Biochemist: Which surface of the target does this nanobody cover? The target is an iron-sulphur-binding reductase from Flavobacteriales, possibly just one domain of it.

Target sequence: MSELIKVPTAAEFIAQGKTPEVLFWVGCSGSFDDRSKKITKAFVKLLNKAGVEFAVLGAEESCTGDPAKRAGNEFLFQMQAMMNIEVLNGYEIKKIVTACPHCFNTLKNEYPELGGNYEVIHHTSFLKDLIANGKLTISGGKFKGKKSLITILVI

Starting nanobody: QVQLVETGGGLVQAGGSLRLSCAASGNTSSITRMGWYRQAPGKQRELVAAILSVGTRIYADSVQGRFTISRDNAKNAVYLQMNSLTPEDTAVYFCNAFRQSPYDPYLDYDYWGQGTQVTVSS

This is the structural model for those sequences.
């Protein structure tokens, strides 16, 4: 079954007089390995299947500033973070989902001190909510034992 | 509170050009997006163009390639250069500024100017 993957941008939403339900934050370093790319692609396919009106920043997404902060460069971190916050607020973003643990922590725990207050959700928690709300179903398989949600995403 | 003042409207023949200006004053430090909307008689207000504080420009499909939005950060002003005007562009054009509360992300403010009439004769 070959279906087109839809990855709309926040700018496209604004151009149509709309705002997205959730922003998918892809990650500041892109993909460092093939597993990260597979997880991202699988997640987008699940969002499309569930009918979630999500957006990405695309080319306007930049590094969260986490590497600068870990290196002790607080000034660079704050400049990078404030740029992202201005973009996010310009698009009226309230809710952010991401699969990147470093991005999750930075967006959730560091950005509020700089005025960037978002409901930040790990992608596995977001998928659990979609299943609980009936927007996704686990079909053809069994969710037995304590298997990871990553296994579900690959399917 | 933010005050928005539009200038530059008027009557122009089809194929002509106009330049709208909007100056913002007051508490402007939290403005993250400014733009232009328009409303023709009997129609809903619609986006024309927007510019984010970071410089990203966004256009409605109907004006893409004909209109250009720009800003002057020192003056807190935005401009709309409108080229190749048609009678379908006739409307009241409103300046808009969007501000999000730095303390409550679910508390948003939209500010609107009084509007300026643009009339394109055939």
């Amino acid at each position: 079954m070959s279906e087109l993957i839809k990855v709309p941008t926040a700018a496209e939403f604004i151009a149509q007089g709309k705002t997205p339900e959730v922003l998918f934050w892809v990650g500041c370093s892109g993909s460092f390995d093939d597993r990260s790319k597979k997880i991202t692609k699988a997640f987008v396919k699940l969002l499309n299947k569930a009918g979630v009106e999500f957006a990405v920043l695309g080319a306007e997404e930049s590094c969260t500033g986490d590497p600068a902060k870990r290196a002790g460069n607080e000034f660079l971190f704050q400049m990078q973070a404030m740029m992202n916050i201005e973009v996010l607020n310009g698009y009226e973003i309230k809710k952010i989902v991401t699969a990147c643990p470093h991005c999750f922590n930075t967006l959730k725990n560091e950005y509020p001190e700089l005025g960037g207050n978002y409901e930040v959700i790990h992608h596995t928690s977001f998928l659990k909510d979609l299943i609980a709300n009936g927007k996704l179903t686990i079909s053809g398989g069994k969710f037995k034992g304590k298997k990871s949600l990553i296994t579900i995403l690959v399917i | 509170q933010v005050q928005l003042v539009e200038t530059g409207g008027g009557l122009v023949q089809a194929g002509g050009s106009l330049r709208l200006s909007c100056a913002a004053s007051g508490n402007t430090s939290s403005i993250t997006r400014m733009g232009w909307y328009r409303q023709a008689p009997g129609k809903q207000r619609e986006l024309v163009a927007a510019i984010l504080s970071v410089g990203t420009r966004i256009y409605a499909d109907s004006v893409q390639g004909r209109f250009t939005i720009s800003r002057d950060n020192a003056k807190n002003a935005v401009y709309l250069q409108m080229n190749s005007l048609t009678p379908e562009d006739t409307a009241v054009y409103f300046c808009n500024a969007f501000r999000q509360s730095p303390y409550d992300p679910y508390l948003d403010y939209d500010y609107w100017g009084q509007g300026t009439q643009v009339t394109v004769s055939s």

Structural biologist: It covers helical stretches around target Ile14 and Glu86, the loop from Glu92 to Lys94, and residues near Glu60 and Asn117. Numbering is sequential along each chain, with no antibody scheme. All the structures and outcomes here are computed, and none has been tested experimentally. Each candidate is compared with its parent, the best design so far.

Biochemist: Take p.Ile58Leu in CDR2, where the isoleucine rests against target Ala11, Ile14, Ala15 and Tyr91.

Structural biologist: Computed binding goes down sharply, and no reliable pose emerges. Leucine is just as hydrophobic but branches differently, so shape probably matters on this patch.

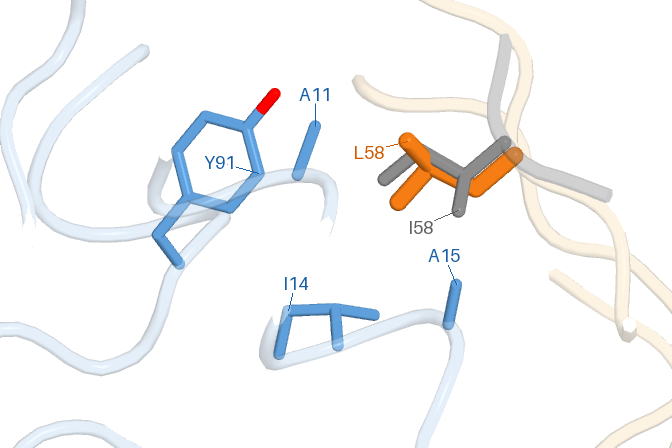
The p.Ile58Leu site with Ala11, Ile14, Ala15 and Tyr91, showing the old side chain in gray, the new in orange and target residues in blue. Each close-up shows one of several predicted models, with close polar atoms joined by dashes; the discussion ignores those that don't recur across predictions.

Biochemist: And p.Pro105Trp in CDR3? The proline touches target Asn117, and its backbone hydrogen-bonds to Lys94.

Structural biologist: That is predicted to be very damaging. The nanobody cannot be placed with confidence, perhaps because the large, rigid indole doesn't fit here.

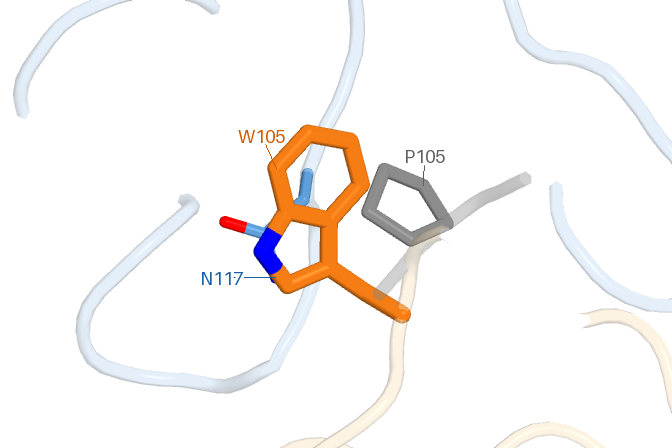
The p.Pro105Trp site with target Asn117.

Biochemist: In CDR2, Thr56 lies against target Glu60 and hydrogen-bonds to it. What does p.Thr56Trp do?

Structural biologist: It is predicted to bind far worse, with no dependable pose. Losing the hydroxyl and adding bulk could both contribute.

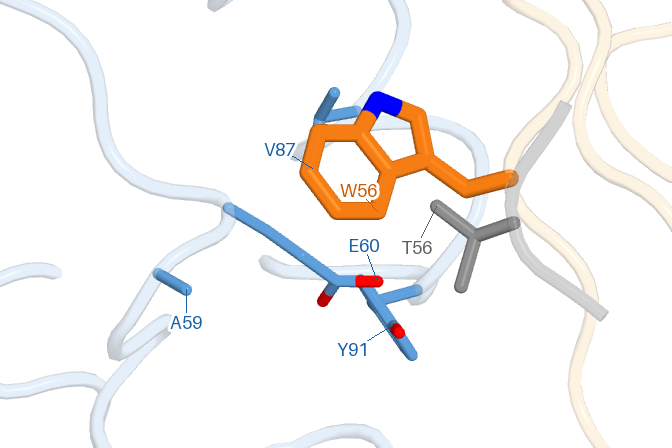
The p.Thr56Trp site with target Ala59, Glu60, Val87 and Tyr91.

Biochemist: What about p.Leu52Tyr? This CDR2 leucine sits on target Gly90 and Tyr91.

Structural biologist: The replacement is predicted to diminish binding greatly, leaving the arrangement uncertain. Glycine lets a partner come close to the helix, and tyrosine may be too long for that approach.

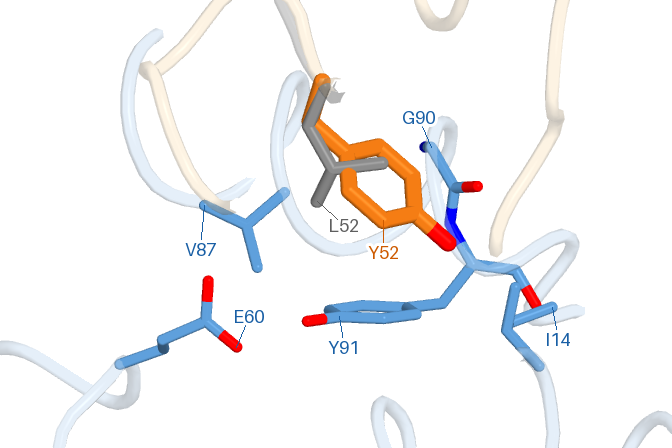
The p.Leu52Tyr candidate overlaid on the parent's pose, with target Val87, Gly90 and Tyr91.

Biochemist: Arg33 in CDR1 hydrogen-bonds to the backbone of target Gly90 and lies against Glu92, forming a salt bridge. How does p.Arg33Asn fare?

Structural biologist: Far worse in predicted binding, and without a credible pose. Asparagine has neither the charge for that salt bridge nor, presumably, the reach.

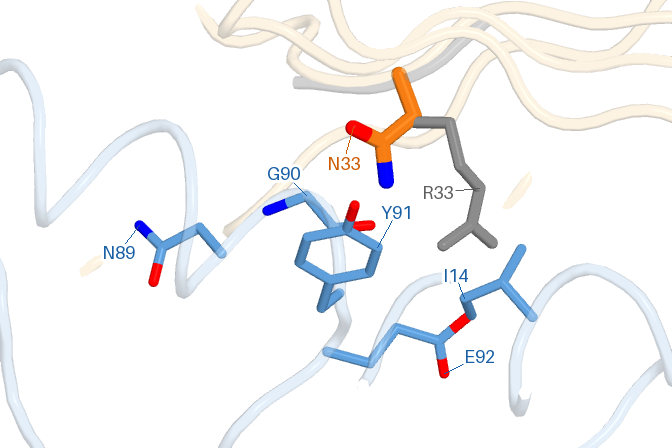
The p.Arg33Asn candidate overlaid on the parent's pose, with target Gly90 and Glu92.

Biochemist: Asp108 in CDR3 forms a salt bridge with target Lys94, but sits near the like charge of Glu92. What happens with p.Asp108Tyr?

Structural biologist: Computed binding goes down. The tyrosine hydrogen-bonds to Asn89 and touches both it and Glu92, while binder Tyr106 gains contact with Asn117. But the salt bridge goes, as do the hydrogen bonds from binder Ser53 to Glu86 and from the Pro105 backbone to Lys94. Those losses seem to outweigh any relief from repulsion.

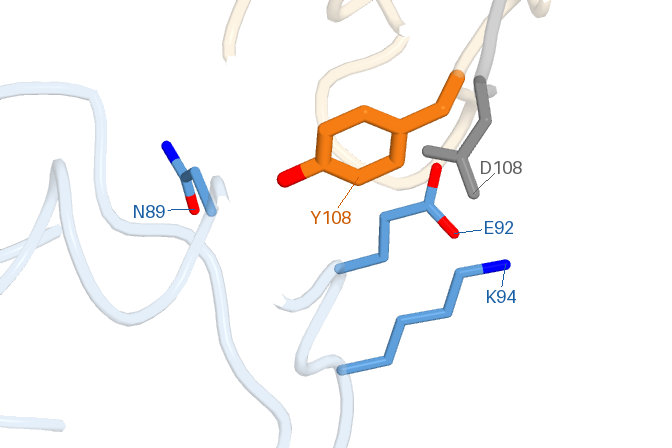
The p.Asp108Tyr site with target Asn89, Glu92 and Lys94.

Biochemist: Back to Arg33, the partner of target Gly90 and Glu92. What about p.Arg33Asp?

Structural biologist: It is predicted to be severely damaging, with no convincing pose. Aspartate might repel Glu92, but neutral asparagine also does badly, so losing arginine's length and positive charge is the likelier common cause.

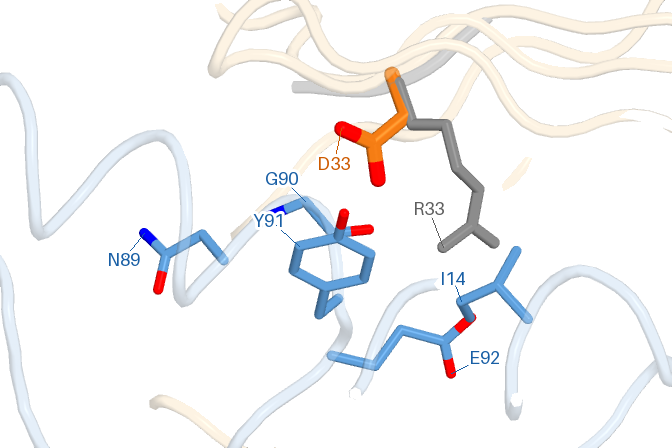
The p.Arg33Asp candidate overlaid on the parent's pose, with target Gly90 and Glu92.

Biochemist: Consider p.Val54Tyr in CDR2, where the valine nestles against target Glu86 and Val87.

Structural biologist: This candidate is predicted to bind worse. The ring keeps Glu86 and reaches Met83 but leaves Val87, suggesting that a compact side chain fits the helix better.

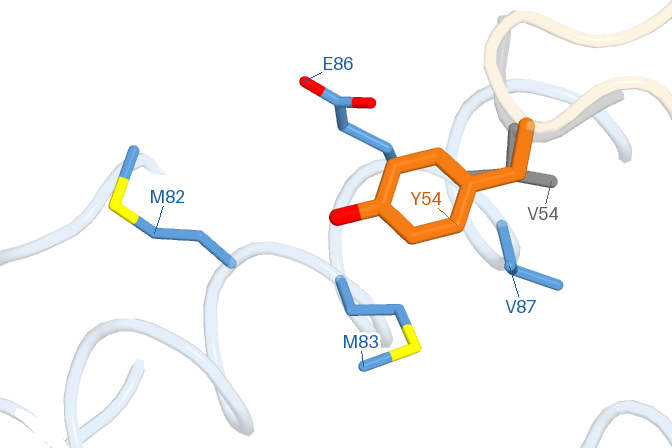
The p.Val54Tyr site with target Met83, Glu86 and Val87.

Biochemist: Asp110 in CDR3 has no steady contact with the target. What does p.Asp110His do?

Structural biologist: It is predicted to boost binding, and this candidate becomes the parent. Histidine only grazes target Glu92, so direct contact explains little. Removing a negative charge near that glutamate may help.

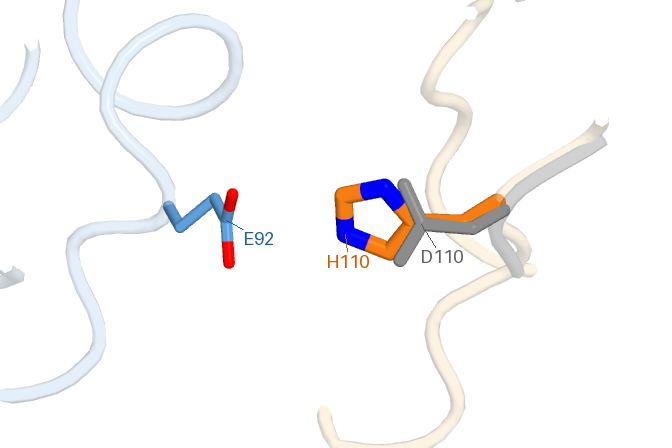
The p.Asp110His site with target Glu92.

Biochemist: How about p.Ile58Gln, at the isoleucine covering target Ala11, Ile14, Ala15 and Tyr91?

Structural biologist: Computed binding falls steeply, and no pose can be trusted. A polar amide is probably a poor substitute on this nonpolar surface.

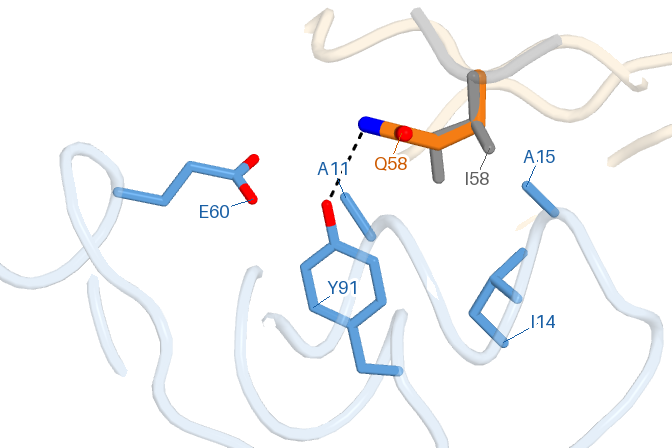
The p.Ile58Gln site with target Ala11, Ile14, Ala15 and Tyr91.

Biochemist: Thr32 in CDR1 leans on target Asn89. What comes of p.Thr32Asn?

Structural biologist: It is predicted to be advantageous, so Asn32 joins His110 in the parent. It touches the same Asn89. A small amide may suit that polar neighbor, but the contacts don't explain the gain.

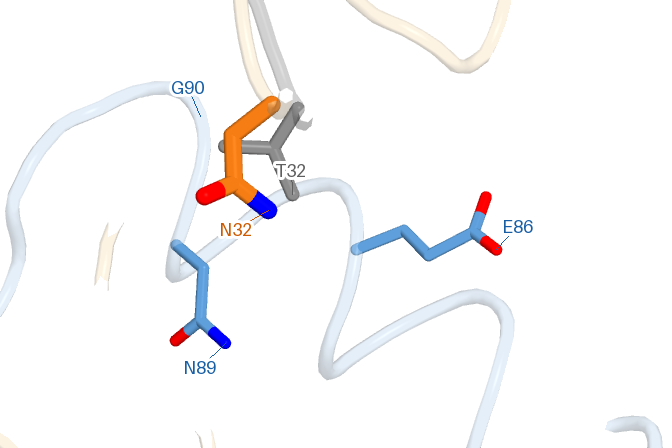
The p.Thr32Asn site with target Glu86, Asn89 and Gly90.

Biochemist: And p.Pro105Ile, where proline meets target Asn117 and bonds through its backbone to Lys94?

Structural biologist: That is predicted to be tolerated, with little change, so proline stays. Isoleucine keeps the backbone bond and touches Lys94, Asn117 and Tyr118. The proline ring appears dispensable.

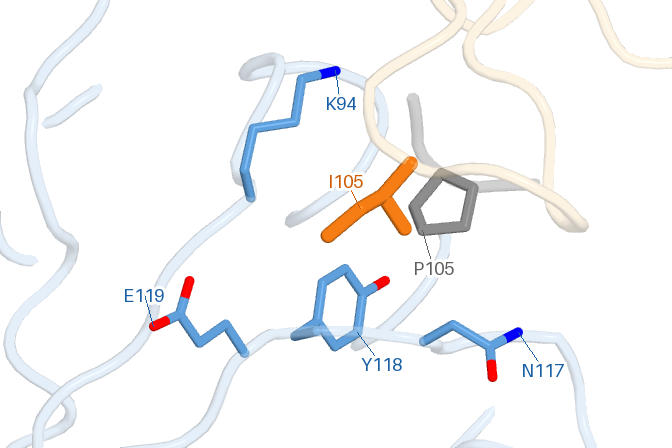
The p.Pro105Ile site with target Lys94, Asn117 and Tyr118.

Biochemist: What about p.Pro105Met, starting from those same proline contacts?

Structural biologist: Computed binding stays about level, and the parent stands. Methionine keeps the backbone bond and reaches Asn117 and Tyr118. The position seems to accept various nonpolar side chains, though not tryptophan, as seen in the earlier parent.

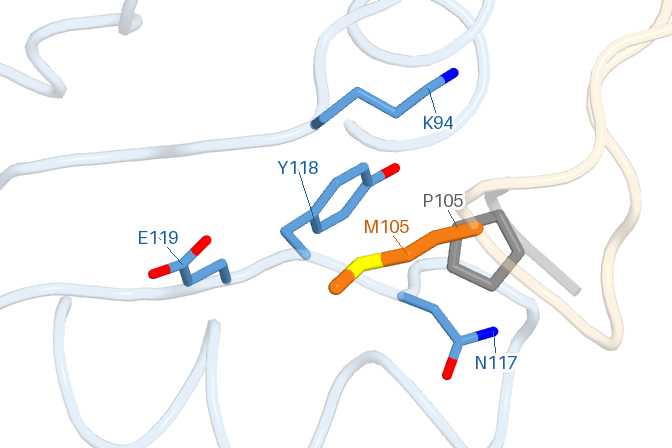
The p.Pro105Met site with target Lys94, Asn117 and Tyr118.

Biochemist: The parent's His110 just brushes target Glu92. How does p.His110Tyr compare?

Structural biologist: It is predicted to diminish binding. Tyrosine presses against Glu92 and hydrogen-bonds to it, but the backbone of binder Pro102 loses its hydrogen bond to Asn117. Accommodating the larger ring may disturb CDR3 elsewhere.

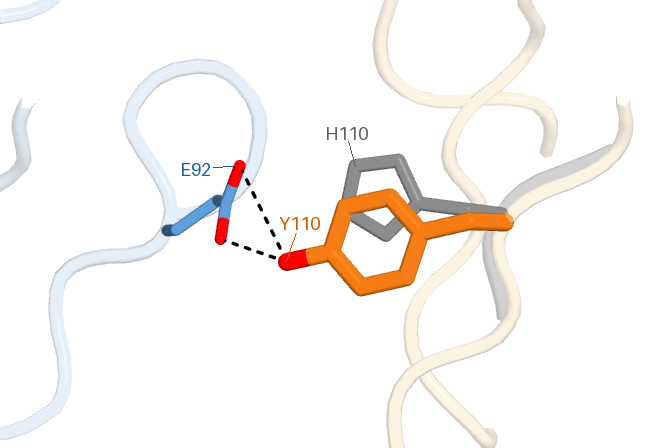
The p.His110Tyr site with target Glu92.

Biochemist: In this parent, Ser53 of CDR2 makes only faint contact with target Glu86. What about p.Ser53Tyr?

Structural biologist: The predicted effect is roughly neutral, and serine is kept. The ring lies against Glu86, so there seems to be room but little to gain.

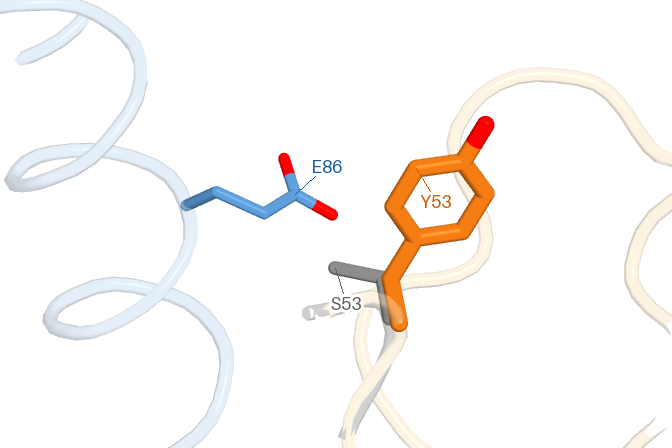
The p.Ser53Tyr site with target Glu86.

Biochemist: Asn32 rests on target Asn89. What happens with p.Asn32Tyr?

Structural biologist: The candidate is predicted to bind much worse. Tyrosine spreads over Glu86, Asn89 and Gly90, and the pose shifts. Binder Arg33 now lies against Gly90, and binder Asp61 meets Ala15 with a hydrogen bond between backbones. However, Arg33 loses its packing against Glu92, Leu47 against Ala15, and Leu52 against Tyr91. The ring probably levers the nanobody out of position.

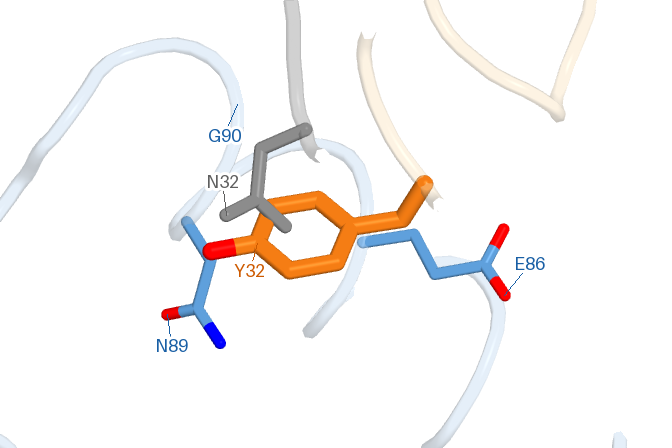
The p.Asn32Tyr site with target Glu86, Asn89 and Gly90.

Biochemist: And p.Ile58Lys, again at the contact with target Ala11, Ile14, Ala15 and Tyr91?

Structural biologist: Computed binding goes down. Of those partners lysine keeps only Ala11, and it forms a salt bridge with Glu60. Binder Thr56 loses its hold on Glu60, while His110 gains a hydrogen bond to Glu92. Together with leucine and glutamine, this suggests the patch needs both isoleucine's shape and its nonpolar character.

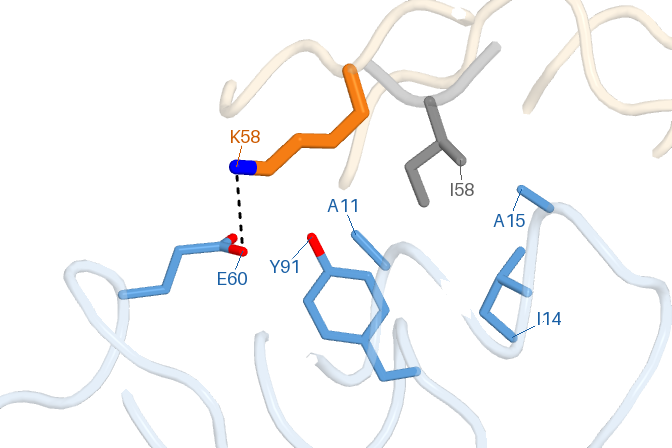
The p.Ile58Lys site with target Ala11, Ile14, Ala15, Glu60 and Tyr91.

Biochemist: Phe98 in CDR3 lies against target Glu92. What does p.Phe98Tyr do?

Structural biologist: It is predicted to bind better and is carried forward. The ring stays on Glu92 and the added hydroxyl hydrogen-bonds to Lys94, although binder Ile58 loses touch with Ala11. The gain plausibly comes from adding a polar bond while preserving the ring's fit.

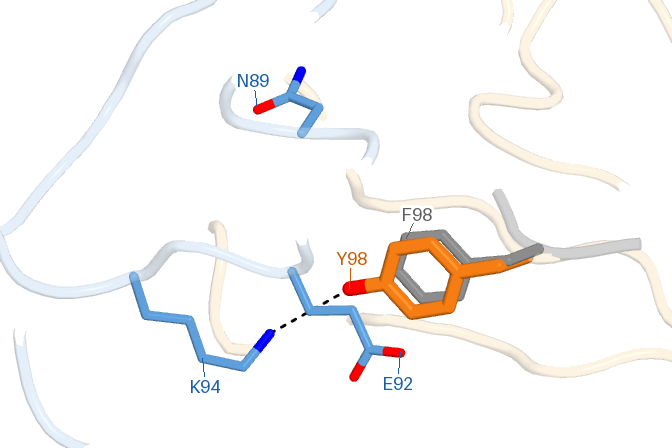
The p.Phe98Tyr site with target Asn89, Glu92 and Lys94.

Biochemist: Which design is best overall?

Structural biologist: The one combining p.Thr32Asn, p.Phe98Tyr and p.Asp110His. It is predicted to bind far better than the starting nanobody, with a confidently modelled interface.

Final nanobody: QVQLVETGGGLVQAGGSLRLSCAASGNTSSINRMGWYRQAPGKQRELVAAILSVGTRIYADSVQGRFTISRDNAKNAVYLQMNSLTPEDTAVYFCNAYRQSPYDPYLDYHYWGQGTQVTVSS

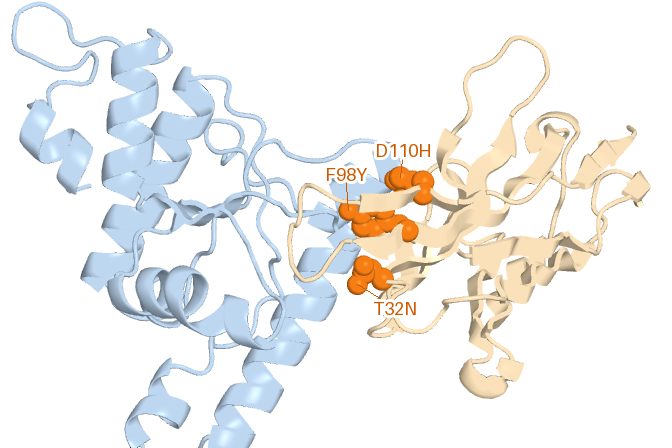
The final complex, with the target in pale blue, the binder in pale orange, and the side chains from p.Thr32Asn, p.Phe98Tyr and p.Asp110His as orange spheres.

Biochemist: So what does this target want from a binder?

Structural biologist: The predictions favor closely fitting aliphatic side chains on the helices: binder Ile58 on target Ile14, Ala15 and Tyr91, Leu52 on Gly90 and Tyr91, and Val54 on Glu86 and Val87. Framework Leu47 also covers Ile14 and Ala15, though no candidate varies it. Small polar residues suit position 56, facing Glu60, and position 32, facing Asn89, where asparagine does best.

Around target Glu92 and Lys94, they favor complementary charges and hydrogen bonds: binder Arg33 for Glu92 and the Gly90 backbone, Asp108 and Tyr98 for Lys94, and histidine over aspartate or tyrosine at 110. Binder Gln100, Pro102 and Tyr106 add further hydrogen bonds but are untested. Position 53 accepts serine or tyrosine, and 105 accepts proline, isoleucine or methionine, each keeping the backbone bond to Lys94.

The predictions argue against replacing Arg33 or Ile58, against tyrosine at 32, 52, 54 or 108, and against tryptophan at 56 or 105. Here, a new contact tends not to pay when established ones are lost along the way.